# Mutating a minibinder against methylglyoxal synthase

The target was methylglyoxal synthase from Clostridium acetobutylicum.

Target sequence: MNSKKKIALVAHDNRKKALISWCEANSEVLSNHSLCGTGTTAKLIKEATGLEVFPYKSGPMGGDQQIGAAIVNEDIDFMIFFWDPLTAQPHDPDVKALLRISVLYDIPIAMNESTAEFLIKSPIMKEQHERHIIDYYQKIRKDNF

Starting binder sequence: QEYESFDDYSKTILIILYGKKKKAEREANGEKPPDGFPNYLSEEDSKRMSDPKKAMELLRELQ

All structures and binding effects described here were computed, and none has been measured in an experiment.

## 1. Mutant D35N

With D35N, the binder was predicted to rank alongside the parent sequence, at this point the starting design. D35, in a binder loop, had no lasting contact with the target. The neutral asparagine rested against target F54, while nearby binder F37 lost touch with target Y56 and I76. These changes may have offset each other, and the mutation was not kept.

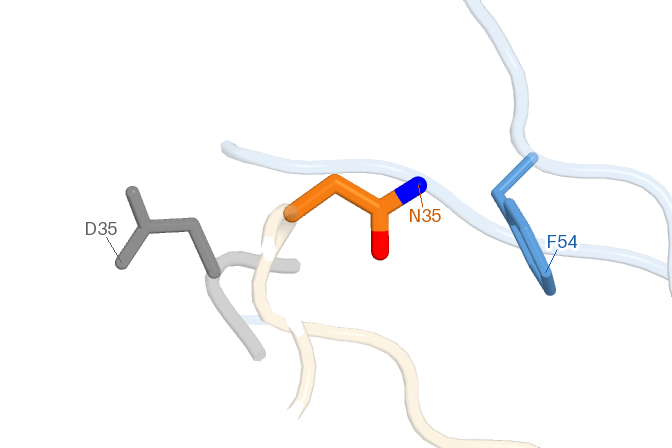
D35N beside target F54, with the old side chain in gray, the new one in orange and the target's residues in blue. In every panel, a dashed line is a polar contact in that particular model; a bond that most other predictions lack is treated as absent in the text.

## 2. Mutant I16F

When the binder carried I16F, its predicted affinity for the target held steady. I16, in the binder's first helix, lay against target V72, Y105 and I140. Phenylalanine gave up V72 but reached target Y136 and Y137, and the hydrogen bonds from binder K23 and S46 to the target disappeared. The larger ring seemed to fit this largely hydrophobic patch without a net benefit, so I16 stayed.

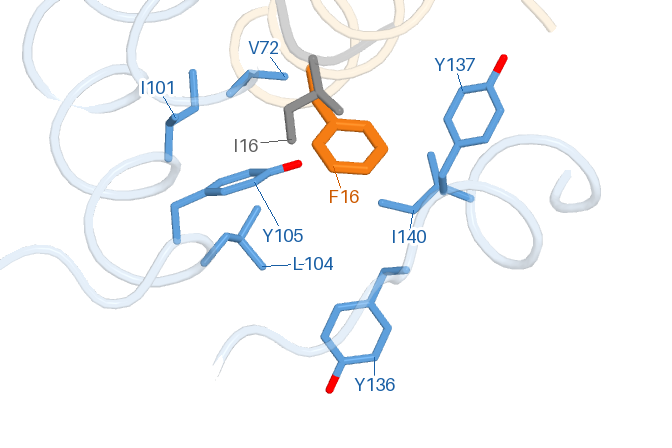
I16F among target V72, Y105, Y136, Y137 and I140.

## 3. Mutant K11L, I13Q, N39V

In the model, K11L, I13Q and N39V together appeared to leave the binder better at binding the target. In the first helix, K11 had touched target D94 and A97 and formed a salt bridge with D94. Leucine kept both neighbors without the charge pair. Along the same helix, Q13 retained the isoleucine's contact with target I140 but not with N144. In the loop, N39 had touched target Y56 and hydrogen-bonded to Q66, whereas valine sat against the target's aromatic F54 and Y56. Binder E43 also gained a salt bridge with target K57.

Nonpolar contact at positions 11 and 39 may have been worth more than the exposed polar bonds it replaced, but no single mutation could be credited. All three were carried forward as the new parent sequence.

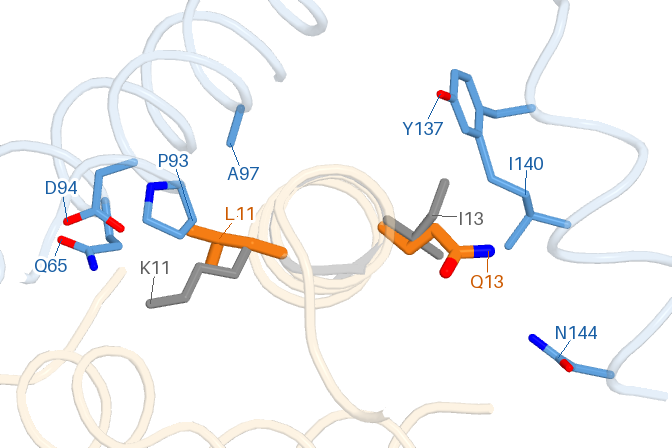
K11L and I13Q with target residues including D94, A97, I140 and N144.

## 4. Mutant Q13W

The Q13W mutant's modeled grip on the target was no tighter or looser than before. Glutamine had touched only target I140, and tryptophan extended to Y136 and K139 as well. Meanwhile, binder I16 traded target Y105 for Y136. Covering more surface from position 13 apparently brought little, and Q13 was retained.

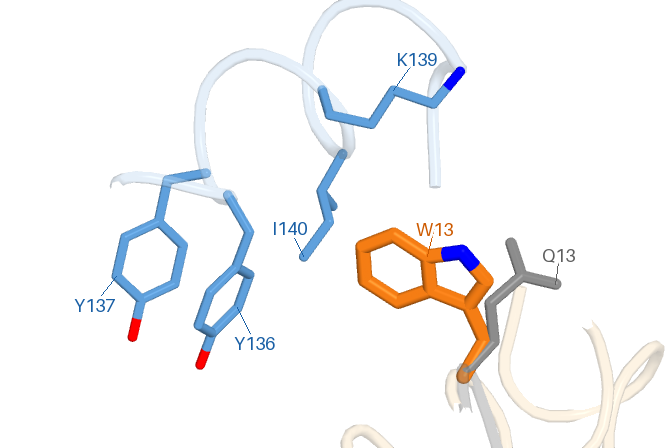
Q13W near target Y136, Y137, K139 and I140.

## 5. Mutant L11T, Q13N, F37V

The predicted outcome of L11T, Q13N and F37V was a large loss of binding to the target. F37, in the binder loop, had nestled among target K6, S34, L35, C36, F54, Y56 and I76. Valine reached only F54. The binder shifted on the target, and the backbone of its P38 lost a hydrogen bond to target Y56. By comparison, T11 still touched target D94 and A97, and N13 kept target I140 while adding a hydrogen bond to Y136.

Removing the aromatic ring from its pocket was the likeliest cause, although the other mutations could have contributed. None was kept.

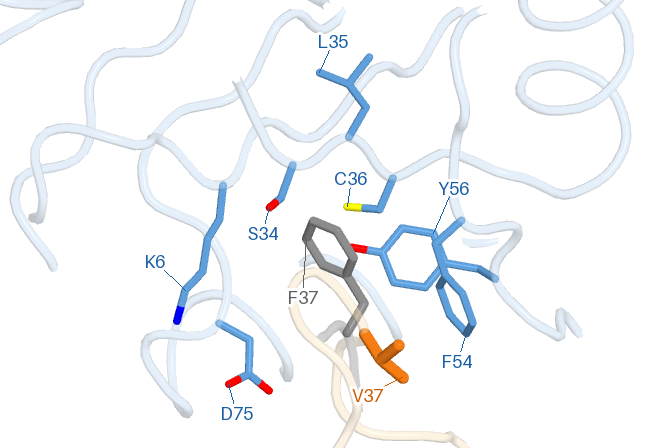
F37V with target K6, S34, L35, C36, F54 and Y56.

## 6. Mutant L11I

Relative to the parent sequence, L11I reduced predicted binding. Isoleucine preserved the leucine's contacts with target D94 and A97 and added P93, so the local contacts did not explain the decline. One possibility was that a side chain branched at its beta carbon suited this helical position less well, which would also apply to the earlier threonine. L11 remained.

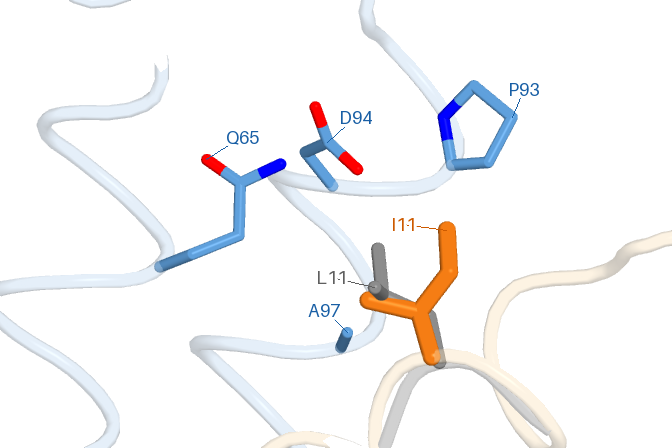
L11I near target Q65, P93, D94 and A97.

## 7. Mutant L11W, I16Y, S50M

With L11W, I16Y and S50M, the binder was expected to rank level with the parent sequence. Tryptophan at position 11 left target D94 and A97 for H91 and P93. Tyrosine at position 16 kept target V72, Y105 and Y137 and added I140. In the binder's second helix, S50 had only grazed target Q65, while methionine lay against target P60 and M61. The interface seemed to accommodate these larger side chains, though gains and losses among them could have canceled. The set was dropped.

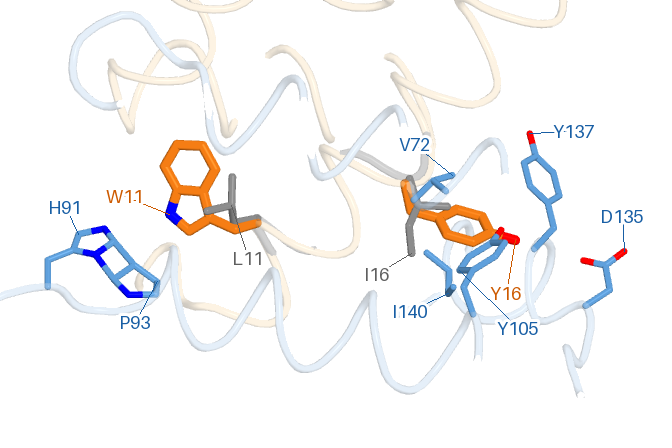
I16Y and L11W with target residues including V72, H91, P93, Y105, Y137 and I140.

## 8. Mutant Q13T

When the binder carried Q13T, its computed affinity stayed about the same. Threonine touched target I140, as glutamine had. Together with the tryptophan result, this suggested that position 13 was fairly indifferent to side-chain size and shape. The parent sequence was unchanged.

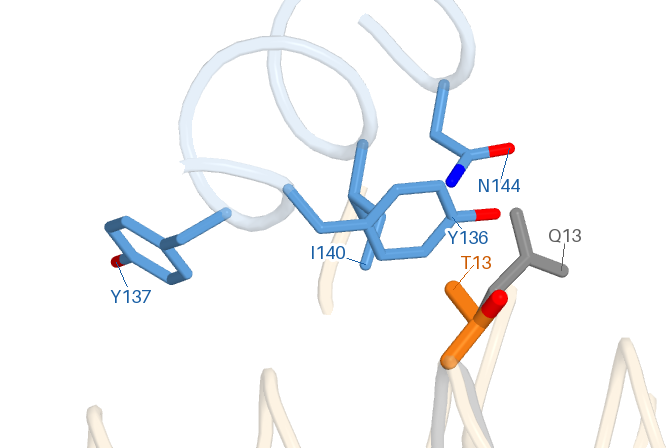
Q13T near target Y136, Y137, I140 and N144.

## 9. Mutant Y9W, I15F, D35Y

In the model, Y9W, I15F and D35Y appeared to leave the binder far worse at binding the target. In the first helix, W9 lay against target R100 just as the tyrosine had, and loop position 35 made no persistent contact before or after. I15 had fitted against target Q65, G68, A69 and I101, and phenylalanine lost A69. Binder I16 also came away from target V72 and Y105, and binder K20 from V72, while binder Y3 picked up target P90, H91 and P93.

A plausible reading was that the ring at position 15 was too bulky for the close approach to the target helix around G68 and A69. I15F was not tested alone, however, and all three mutations were discarded.

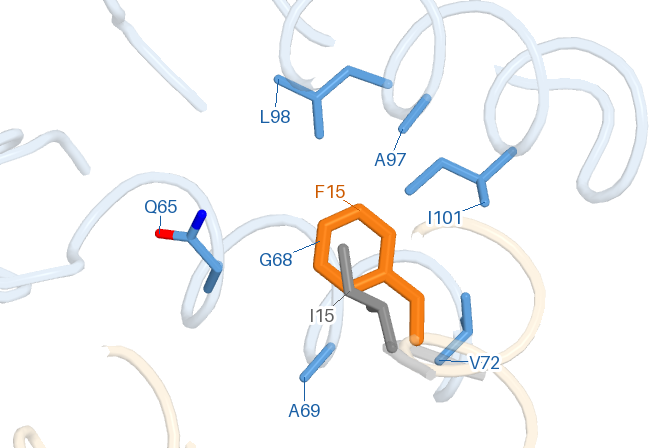
I15F facing target Q65, G68, A69, V72 and I101.

## 10. Mutant I16M

The I16M mutant's predicted hold on the target was about as tight as before. In the parent sequence, I16 touched target V72, Y105 and Y137. The flexible methionine kept V72 and Y105 and exchanged Y137 for L104 and I140, while binder E43 lost its salt bridge with target K57. As with phenylalanine and tyrosine, the patch seemed to accept another large, mostly nonpolar side chain without preferring it. I16 was kept.

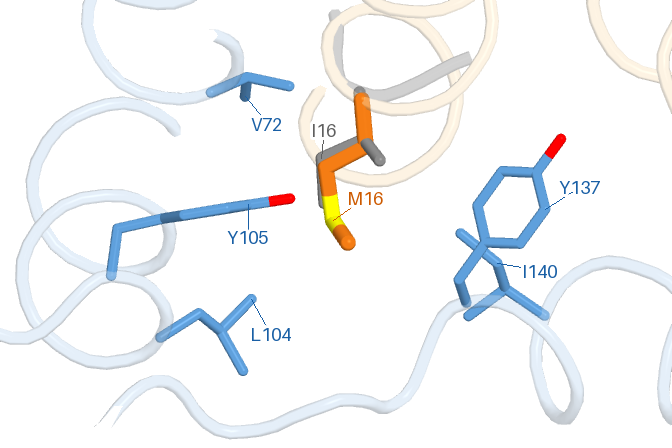
I16M among target V72, L104, Y105, Y137 and I140.

## 11. Mutant E43W

The computed outcome of E43W was no real change in binding to the target. E43, in the binder's second helix, had formed a salt bridge with target K57 and touched M61. Tryptophan kept only the M61 contact, and binder Y9 gained a hydrogen bond to target D143. Either the glutamate's salt bridge contributed little or other contacts made up for it. The mutation was not adopted.

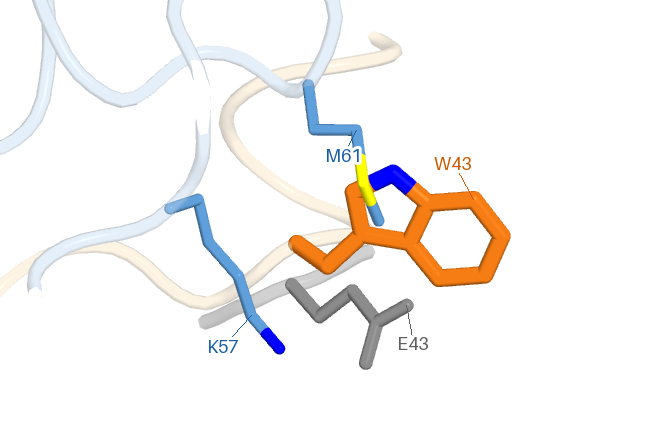
E43W beside target K57 and M61.

## 12. Mutant E43D

Relative to the parent sequence, E43D slightly improved predicted binding. Aspartate maintained the salt bridge with target K57 but no longer touched M61, and binder I16 regained target I140. The shorter acid may have made the same charge pair with less flexibility to give up, though the contacts offered no firm explanation. E43D joined the parent sequence.

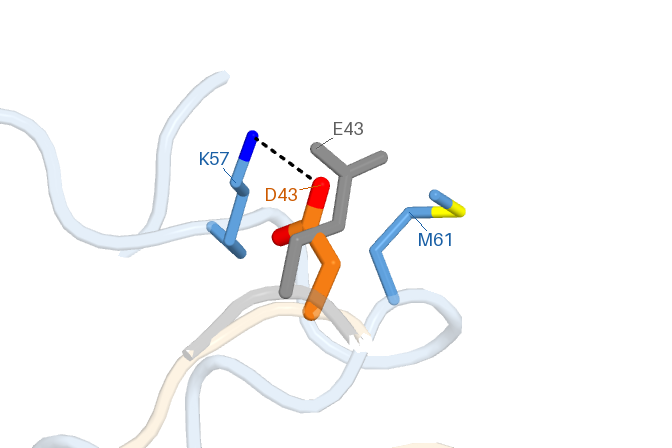
E43D beside target K57 and M61.

## 13. Mutant K22R, S46H, E61A

With K22R, S46H and E61A, the binder was predicted to rank alongside the parent sequence. Binder positions 22 and 61, in the first and third helices, had no sustained target contact in either form. S46, in the second helix, had only brushed target M61, G62, Q65 and Q66. Histidine settled against M61 and G62 and hydrogen-bonded to Q65. These added contacts brought no evident benefit, unless the other mutations masked one, and none of the three was carried forward.

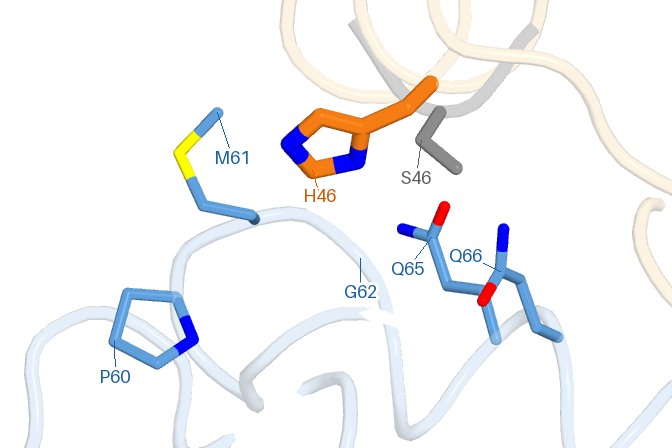
S46H near target P60, M61, G62, Q65 and Q66.

## 14. Mutant S46N

When the binder carried S46N, its predicted affinity for the target rose. Where serine had made only glancing contact, asparagine rested against target M61 and G62 and hydrogen-bonded to the backbone of M61. Histidine had reached the same residues without that bond, which suggested that the amide's length and geometry mattered more than simply filling the space. S46N was kept.

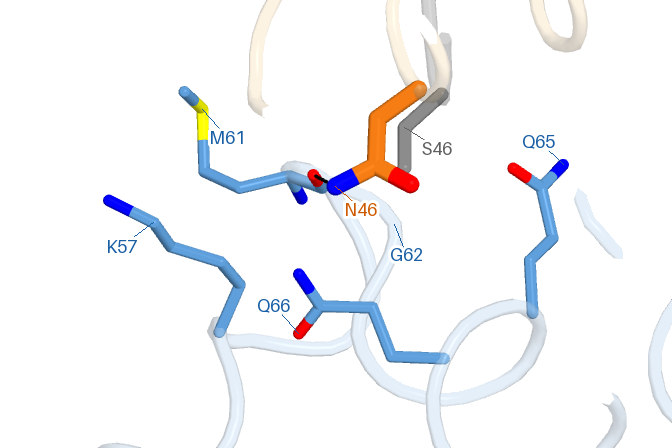
S46N near target K57, M61, G62, Q65 and Q66.

## The final design and what the target favored

The best design combined K11L, I13Q, N39V, E43D and S46N. It was predicted to bind far better than the starting design, and its interface was modeled with confidence.

Final binder sequence: QEYESFDDYSLTQLIILYGKKKKAEREANGEKPPDGFPVYLSDEDNKRMSDPKKAMELLRELQ

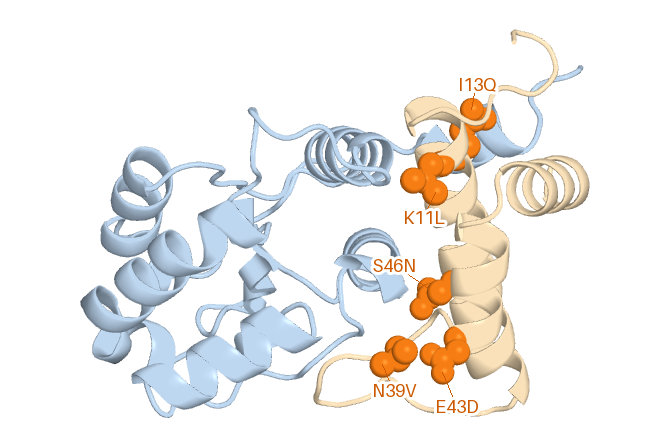
The final complex, with the target in pale blue, the binder in pale orange and the side chains that differ from the start as orange spheres.

In the binder's first helix, the predictions favored a largely nonpolar face: leucine at position 11 against target P93, D94 and A97, isoleucine at 15 against target G68, A69 and I101, and a sizable hydrophobic residue at 16 against target V72 and Y105. Position 13 tolerated both polar and aromatic side chains. Binder D8 paired with target R100, and binder G19 and K23 hydrogen-bonded to target N73, although these positions were never varied.

In the loop, the predictions favored keeping the aromatic F37 in its pocket, with V39 beside target F54 and Y56. Binder P38, Y40 and L41, also never varied, supplied hydrogen bonds to target Y56, D75 and Q66. The second helix did best with short polar side chains: asparagine at 46 to meet the backbone of target M61 and, by a small margin, aspartate at 43 opposite target K57.

The predictions argued against isoleucine at binder position 11 and, less certainly because they came from combined mutations, against a small residue at 37 or a bulky ring at 15. Extra bulk at positions 13, 16 and 43 brought no predicted gain in binding, even where it touched more of the target.